Side-chain changes in a minibinder for a Flavobacterium DUF3592 protein

The starting design is a 76-residue minibinder that lays two helices, joined by a loop, against a DUF3592 domain-containing protein from an unclassified Flavobacterium.

Target sequence, possibly one domain of the protein: MINKLILKEAQILNFLYLMFILGSLYAVYRGTHRQDYLKQNCEFTIGRAFEYTGTGGNNGFVAYKYFVNGSIYKGDVRRNFEKASPLGKYYVLKYSKIKPEISEIYLNEEVTDSGKIVKAGFKYQKE

Starting binder: SKEERIKSMKKFLAQLKEFDGQIQDLIDVLEDILDANADENLGPLDELLQFAQDFQEALRAYIEEVEEEIEEMENQ

Structure prediction before any mutation:
């Protein structure tokens, strides 16, 4: 009984470490893969930041949305707590023409020209 | 025995909490790197940070389940 219980718990712990290692490797691979798509076949448009997100309750990411060929897409970017809130504002965004769900928003490149914002697919008034 | 099972589960809980601490150390290092390089595109590190935070949240939920199970056994 005791040896069986101890073995089961050790197996669970080893499994958790293994899953963390494999998940970490996949996360790095996915991040690298996304950068490759953005380097080669990209296009620029405008994205709108709309919500703070993240796990663990610190909301360490900013969700944004953008349009490509009439379809809506979403992405995330790491929050900079030292800068003013980007929520409700519009920014330059780069996306992959091959996989438009892969994107990168530039929170240092705000867009305020309503004509450009409407042309990118947003309504005239703020969302 | 019940006492031996409780002791084994408390050792397991301590190991889970040690793992949580290791994940937090990684998170802290990643945040330091990303903050120091805020103007650079470090997408792979951003993805790793998000995964580590997600995994830690799941791990902490499991830790709470183990704590509750230990309490139940101690109250029986």
């Amino acid at each position: 009984m005791i040896n069986k219980l101890i073995l089961k718990e050790a197996q669970i712990l080893n499994f958790l470490y293994l899953m963390f290692i494999l998940g970490s490797l996949y996360a790095v691979y996915r991040g690298t893969h996304r950068q490759d798509y953005l380097k080669q076949n990209c296009e620029f448009t405008i994205g709108r930041a709309f919500e703070y997100t993240g796990t663990g309750g610190n909301n360490g990411f900013v969700a944004y949305k953008y349009f490509v060929n009439g379809s809506i897409y979403k992405g995330d970017v790491r929050r900079n707590f030292e800068k003013a809130s980007p929520l409700g504002k519009y920014y330059v965004l780069k996306y992959s023409k091959i996989k438009p769900e892969i994107s990168e928003i530039y929170l240092n490149e705000e867009v305020t020209d309503s004509g450009k914002i409407v042309k990118a697919g947003f309504k005239y008034q703020k969302e | 025995s019940k006492e031996e099972r409780i002791k084994s589960m408390k050792k397991f809980l301590a190991q889970l909490k040690e793992f949580d601490g290791q994940i937090q150390d990684l998170i802290d290092v990643l945040e330091d790197i990303l903050d120091a390089n805020a103007d650079e595109n470090l997408g792979p590190l951003d993805e790793l940070l998000q995964f580590a935070q997600d995994f830690q949240e799941a791990l902490r939920a499991y830790i709470e389940e183990v704590e509750e199970e230990i309490e139940e056994m101690e109250n029986q």

Binder Phe12, Phe19, Phe51 and Phe55 line a largely hydrophobic helical stretch of the target, from Glu9 to Ala27. Nearer the loop, binder Asp35 and Asp46 pair with target Arg78, and binder Glu47 with target Arg30 and Arg34.

All structures and outcomes here are a model's predictions, plausible but never measured. Each mutant is made from the parent sequence, meaning the best binder so far, and compared with it.

1. Suppose Q50K + A52K is introduced into the second helix, where binder Gln50 rests on target Phe61 and binder Ala52 on target Phe20. What would happen to binding? Result: It would likely improve, and this mutant becomes the parent sequence. Both lysines keep those contacts, while Lys50 adds a salt bridge to target Asp76 and Lys52 a hydrogen bond to target Ser24. Lysine's long stem can lie against a ring while its tip reaches a polar partner, which may explain the pair's benefit.

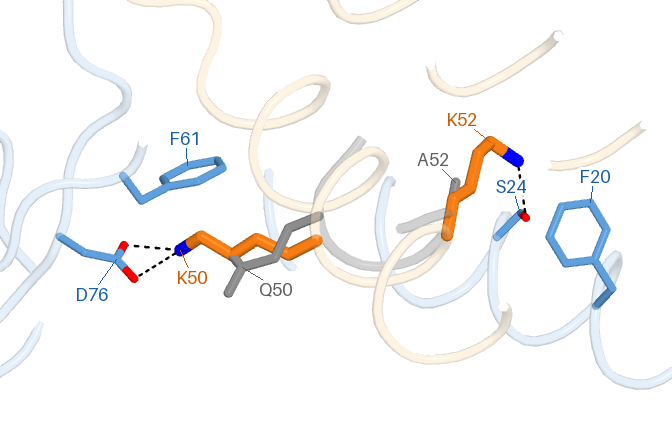
Q50K + A52K beside target Phe20, Ser24, Phe61 and Asp76, with old side chains gray, new ones orange and target residues blue. These views use one predicted model apiece and draw its polar contacts as dashes; the discussion ignores those that don't recur across predictions.

2. Binder Leu34 leans on target Arg78, and binder Leu59 grazes target Leu16. Does L34M + L59P bind less well than the parent sequence? Result: Yes, it is predicted to bind less well. Met34 stays against Arg78 and adds a backbone hydrogen bond, while Pro59 has no lasting contact. Proline probably disturbs the second helix, though its effect is not isolated.

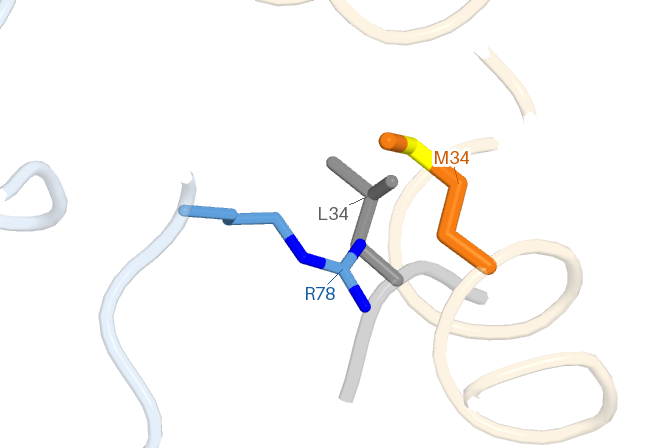
L34M beside target Arg78.

3. Binder Glu4 brushes target Ile2, and binder Ser8 hydrogen-bonds to target Glu9. Does E4M + S8K improve binding, or is it a liability? Result: Neither; it is predicted to be neutral, so the parent sequence stays. Met4 finds no regular partner, and Lys8 trades the hydrogen bond for contact with target Ile6, perhaps an even exchange.

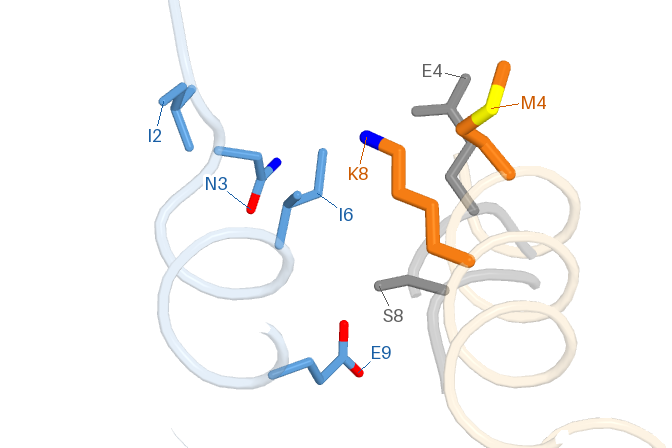
E4M + S8K near target Ile2, Asn3, Ile6 and Glu9.

4. In the binder's loop, Asn41 touches and hydrogen-bonds to target Glu104. What does N41H do to affinity? Result: It leaves predicted affinity about the same and is not kept. His41 lies against target Glu104 and Tyr106 and hydrogen-bonds to the backbone of target Ile105, apparently replacing one polar attachment with another of similar worth.

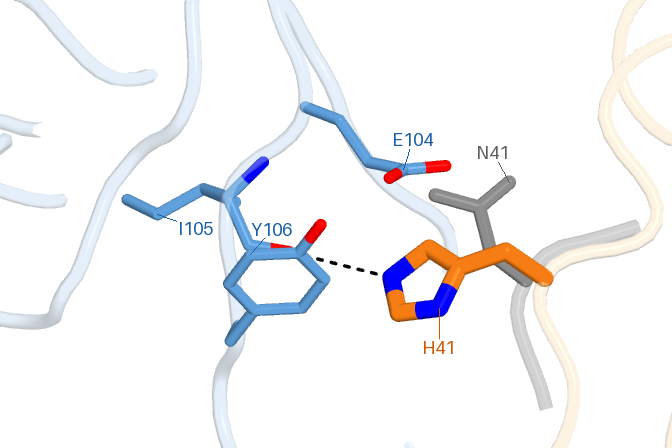
N41H with target Glu104, Ile105 and Tyr106.

5. Binder Glu47 covers target Ala27 and Gly31 and forms salt bridges with target Arg30 and Arg34. Does E47D damage binding? Result: It does; modelled binding suffers. Asp47 retains Arg34 and Gly31, even hydrogen-bonding to the glycine's backbone, but loses Ala27 and Arg30. The charge is unchanged, so the shorter reach is the likely cause.

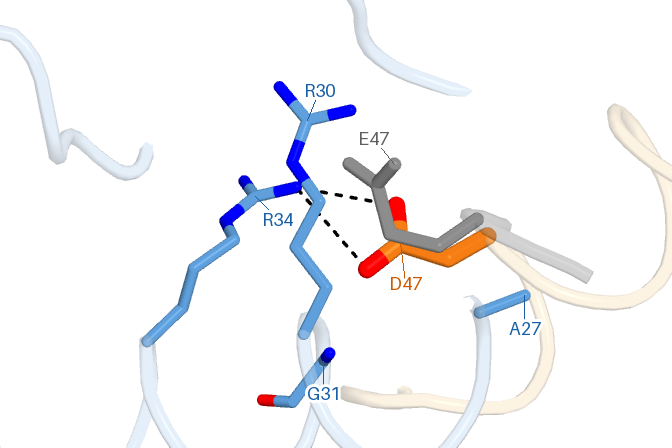
E47D with target Ala27, Arg30, Gly31 and Arg34.

6. Say Q15E goes into the first helix, where binder Gln15 rests against target Leu13. Gain, loss, or no real change in binding? Result: No real change is predicted, and the parent sequence stands. Glu15 has nearly the same shape and keeps the contact, which seems indifferent to the added charge.

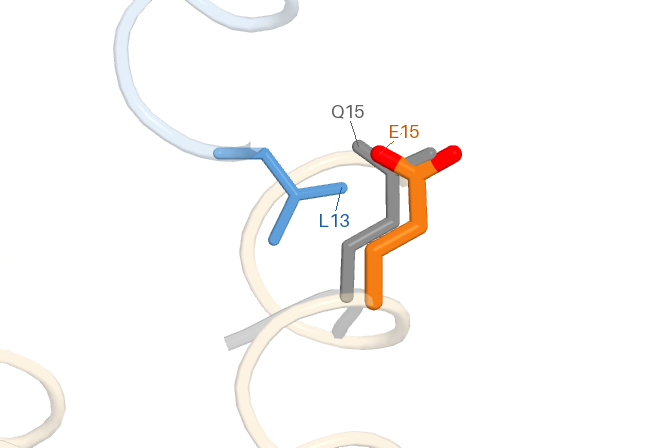
Q15E beside target Leu13.

7. Binder Leu59 skims target Leu16, and binder Tyr62 lies across target Ile12 and Leu16. What would happen to binding with L59F + Y62R? Result: It would probably weaken. Phe59 meets Leu16 more fully, but Arg62 makes no sustained contact. Replacing an aromatic ring with a charged group beside this hydrophobic patch may cost more than the new phenylalanine returns.

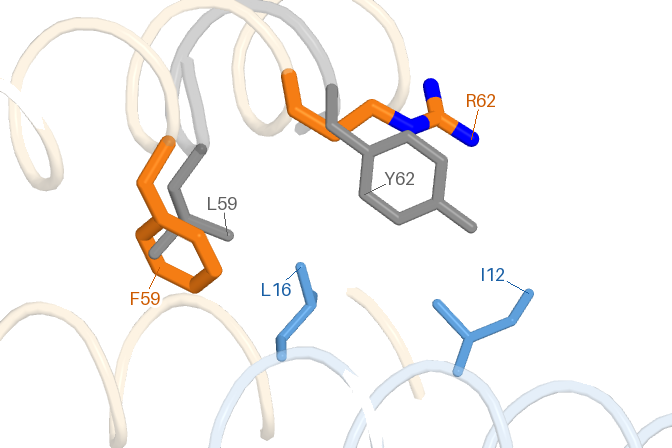
L59F + Y62R near target Ile12 and Leu16.

8. Binder Glu57, in the second helix, has no consistent partner in the parent sequence. Does the E57A mutant bind less well? Result: No, it is expected to bind about as well, though it is not adopted. Ala57 only brushes target Thr55, suggesting that the side chain here contributes little.

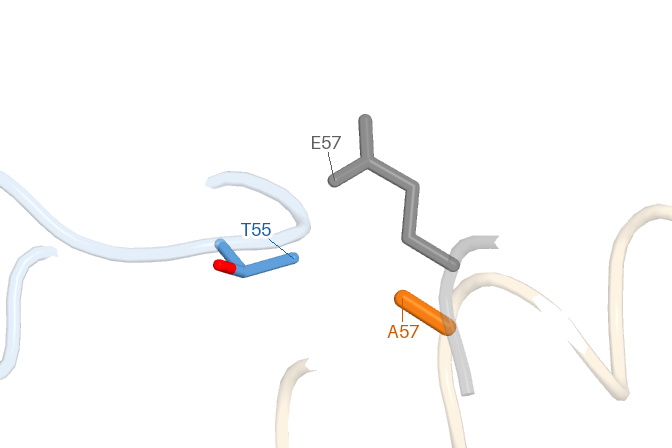
E57A near target Thr55.

9. Binder Phe19 nestles among target Leu16, Tyr17 and Phe20, while binder Leu49 touches target Phe61 and Arg78. Does F19R + L49R improve binding, or is it a liability? Result: It is a predicted liability. Arg19 touches target Leu13 and hydrogen-bonds to Tyr17, but leaves Leu16 and Phe20. Arg49 loses Phe61 and puts a positive charge close to Arg78. Lost hydrophobic contact and charge repulsion could both contribute.

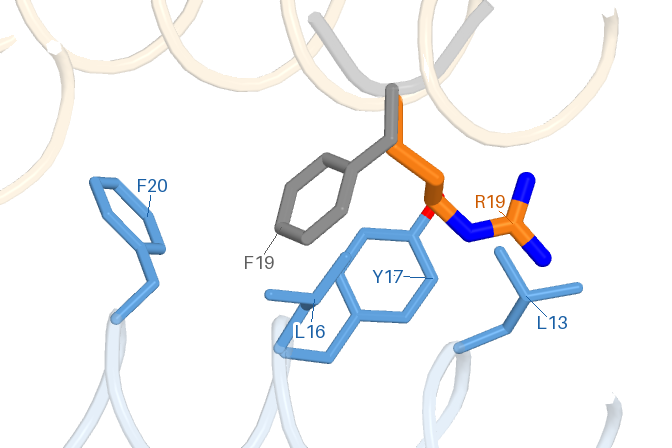
F19R with target Leu13, Leu16, Tyr17 and Phe20.

10. Binder Phe12 contacts target Glu9, Ile12 and Leu13, and binder Phe51 covers target Phe20, Gly23, Ser24 and Ala27. What does F12L + F51S do to affinity? Result: It reduces computed affinity. Leu12 keeps only Ile12, and Ser51 hardly reaches Gly23, Ser24 and Ala27. The smaller side chains probably leave the interface underfilled, though their shares cannot be separated.

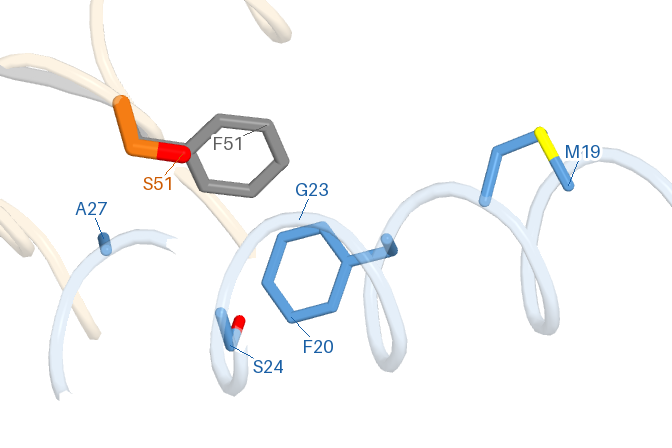
F51S with target Met19, Phe20, Gly23, Ser24 and Ala27.

11. Binder Glu31, in the first helix, makes only glancing contact with target Arg78. Does E31A damage binding? Result: It does; binding is predicted to suffer. Ala31 has no stable contact, and binder Asp46 and Leu49 come away from target Phe61. So faint an original contact hardly explains this, although longer-range attraction to Arg78 may matter.

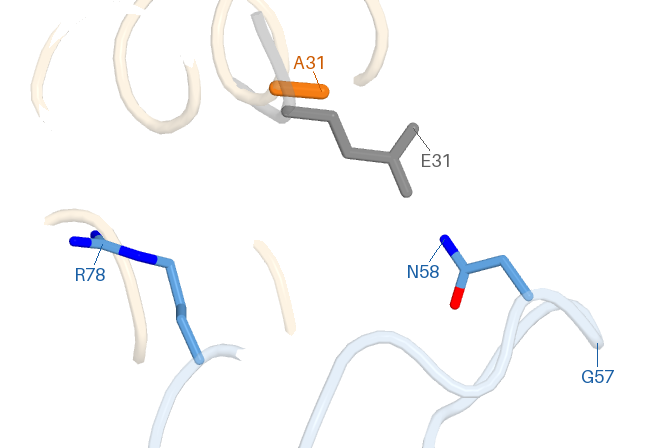
E31A near target Gly57, Asn58 and Arg78.

12. Binder Met9 just reaches target Glu9, and binder Phe51 sits over target Phe20, Gly23, Ser24 and Ala27. Say M9I + F51K is introduced: gain, loss, or no real change? Result: A large loss in predicted binding. Ile9 remains as marginal as the methionine. Lys51 holds on to Ala27 alone and brings its charge near target Arg30. Lost packing plus repulsion is a plausible cause, but neither substitution is tested alone.

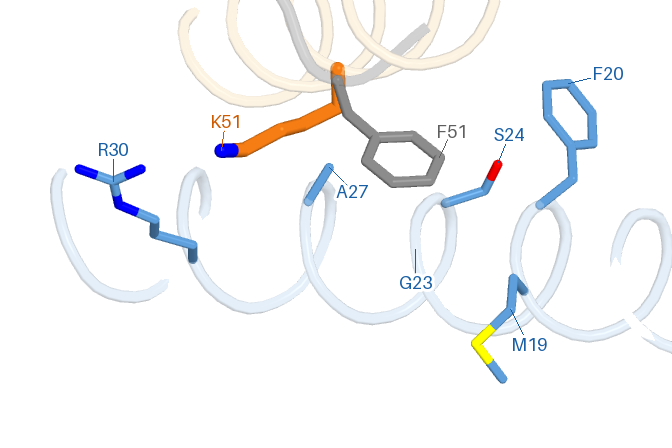
F51K with target Phe20, Gly23, Ser24, Ala27 and Arg30.

13. Binder Leu48 touches target Ser24 and Val28, and binder Phe55 fits against target Leu16, Met19 and Phe20. Suppose L48I + F55Q is introduced: what would happen to binding? Result: It would probably weaken sharply. Ile48 contacts target Ala27 and Val28, while binder Glu47 loses its hold on that alanine. Gln55 keeps Phe20 and hydrogen-bonds to the Met19 backbone, but leaves Leu16. An amide likely suits this greasy patch poorly, and isoleucine's different branching may add to the cost.

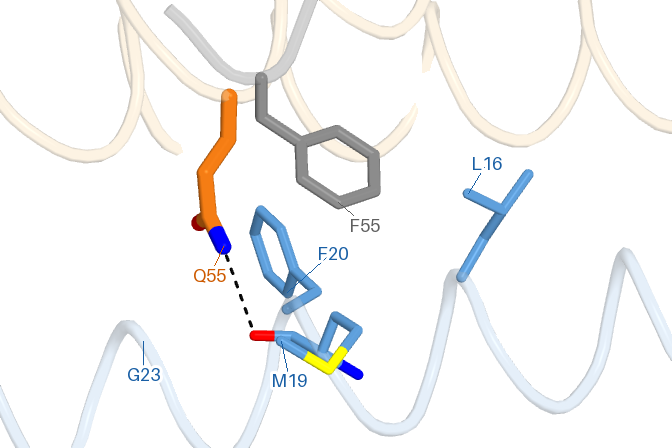
F55Q with target Leu16, Met19, Phe20 and Gly23.

14. Binder Glu4 lightly touches target Ile2. Does the E4Y mutant bind less well than the parent sequence? Result: No, about as well in the model, and the parent sequence is retained. Tyr4 settles against target Ile2 and Ile6, but extra contact at this edge of the interface seems to be worth little.

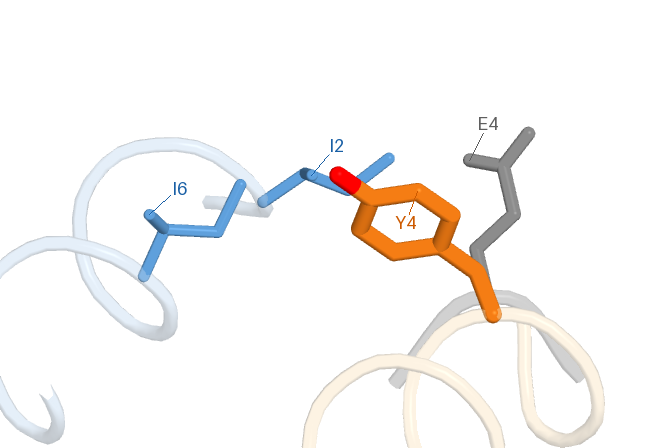
E4Y beside target Ile2 and Ile6.

15. The ring of binder Phe51 spans target Phe20, Gly23, Ser24 and Ala27. Does F51G by itself improve binding, or is it a liability? Result: It is a liability for predicted binding. Gly51 maintains none of these contacts and may also loosen the helix. The small target residues appear to form a hollow that a ring fills, which also fits the mutants carrying serine or lysine here.

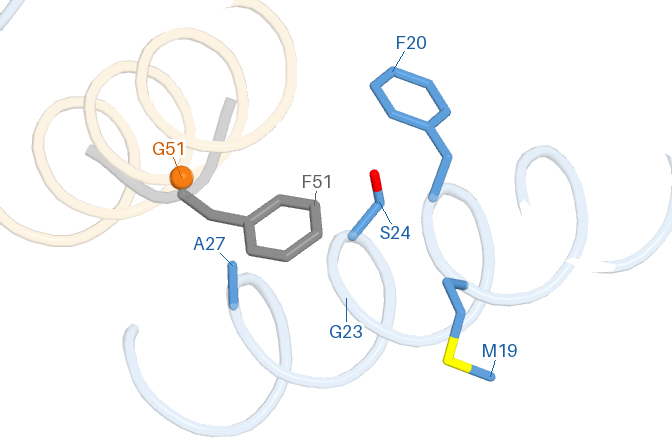
F51G with target Met19, Phe20, Gly23, Ser24 and Ala27.

16. Binder Phe55 presses on target Leu16, Met19 and Phe20. What does F55V do to affinity? Result: It reduces expected affinity. Val55 reaches only Phe20, and binder Tyr62 loses target Ile12. Valine is hydrophobic too, so this position seems to need size as well as nonpolar character.

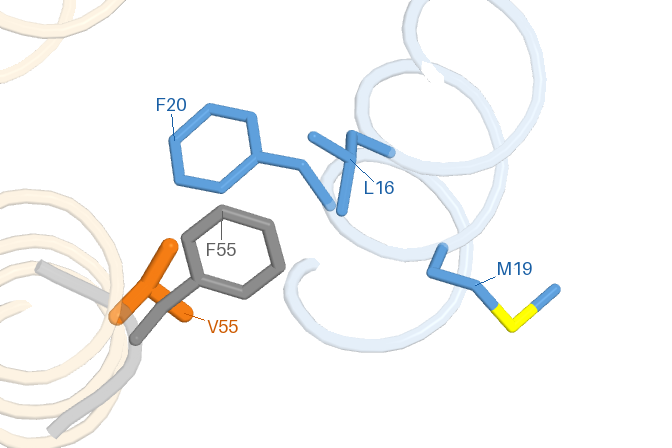
F55V with target Leu16, Met19 and Phe20.

17. Binder Glu4 grazes target Ile2, while binder Lys52 lies on target Phe20 and hydrogen-bonds to target Ser24. Does E4D + K52E damage binding? Result: It doesn't; modelled binding is stable, and the parent sequence carries on unchanged. Asp4 has no dependable contact, and Glu52 keeps Phe20 without the hydrogen bond. Neither that bond nor the positive charge at position 52 appears essential.

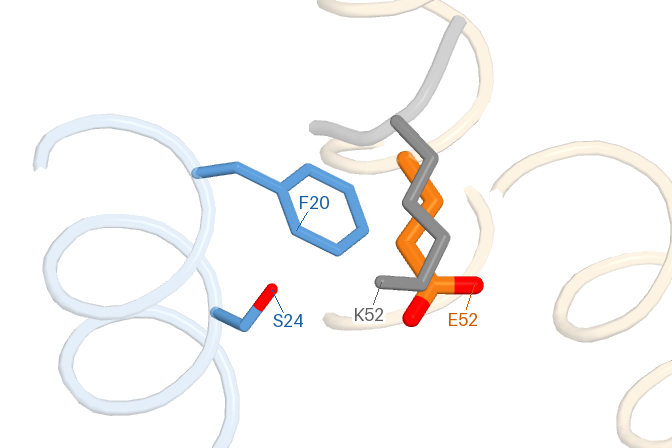
K52E beside target Phe20 and Ser24.

18. Binder Gly43, at the start of the second helix, scarcely meets target Gln35. Say G43H is introduced: gain, loss, or no real change? Result: A large gain in predicted binding, making this the new parent sequence. His43 fits against target Gly31, Gln35 and Leu38 and hydrogen-bonds to target Glu104. Binder Asn41 gives up its own bond to that glutamate, and binder Pro44 leaves target Gln35. Histidine probably succeeds by filling vacant space with a ring that can also hydrogen-bond.

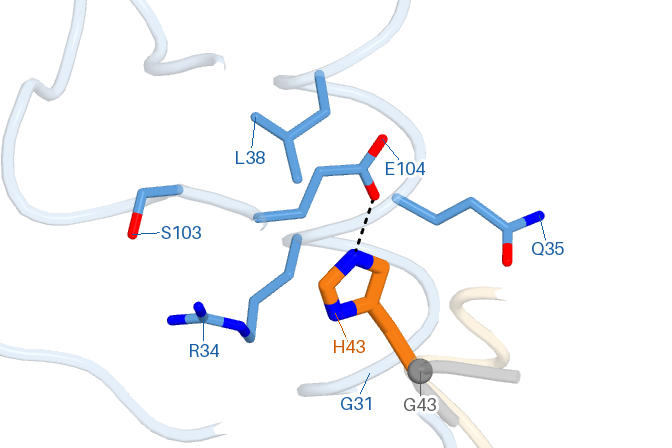
G43H among target Gly31, Arg34, Gln35, Leu38, Ser103 and Glu104.

19. Binder Lys50 rests on target Phe61 and pairs with target Asp76, while binder Lys52 engages target Phe20 and Ser24. Suppose K50Q + K52S is introduced: what would happen to binding? Result: It would probably weaken greatly. Gln50 and Ser52 still touch their aromatic partners, but the salt bridge and hydrogen bond are gone. Since glutamate was tolerated at position 52 in an earlier background, the lost Asp76 bridge is the likelier cause, though no mutant isolates it.

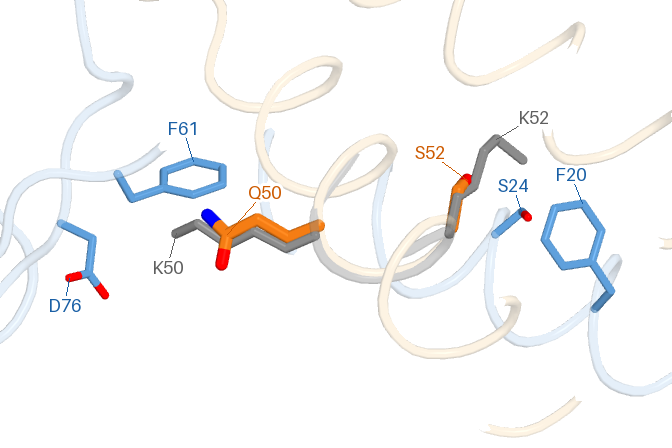
K50Q + K52S with target Phe20, Ser24, Phe61 and Asp76.

The best design carries G43H + Q50K + A52K. It is predicted to bind far better than the starting design, and its interface is modelled with confidence.

Final binder: SKEERIKSMKKFLAQLKEFDGQIQDLIDVLEDILDANADENLHPLDELLKFKQDFQEALRAYIEEVEEEIEEMENQ

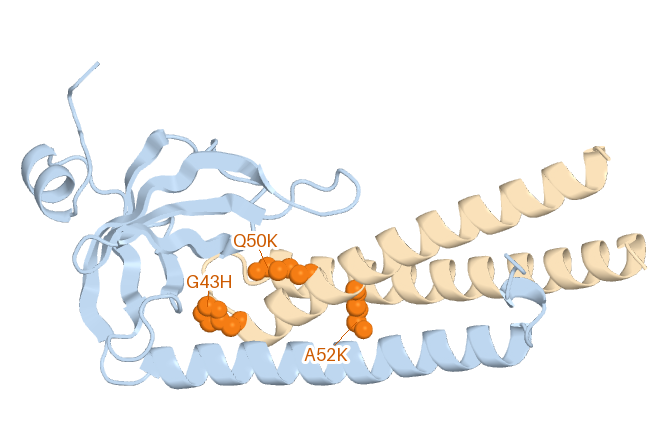
The final complex, with the target pale blue, the binder pale orange and the side chains of G43H + Q50K + A52K as orange spheres.

The predictions favor a binder with large hydrophobic side chains against the target helix from Leu16 to Ala27. Binder Phe51 and Phe55 have the clearest support, since shrinking either alone weakens modelled binding. Binder Phe19 probably belongs with them, although it was changed only as part of a pair.

Around that core, the predictions favor polar side chains long enough to reach their partners: binder His43 for target Glu104 and the surface near Leu38, binder Glu47 for target Arg30, and the Lys50 and Lys52 pair for target Asp76 and Ser24. Binder Glu31, which hydrogen-bonds to target Asn58 in the final model, is also worth keeping. Binder positions 4, 8, 15, 41 and 57 tolerate the substitutions tried, without evident benefit.

The predictions argue against small or polar residues in the aromatic core and against shortening binder Glu47. On the less certain evidence of paired substitutions, they also disfavor positive charges close to target Arg30 or Arg78, arginine in place of binder Tyr62, and proline in the middle of the second helix.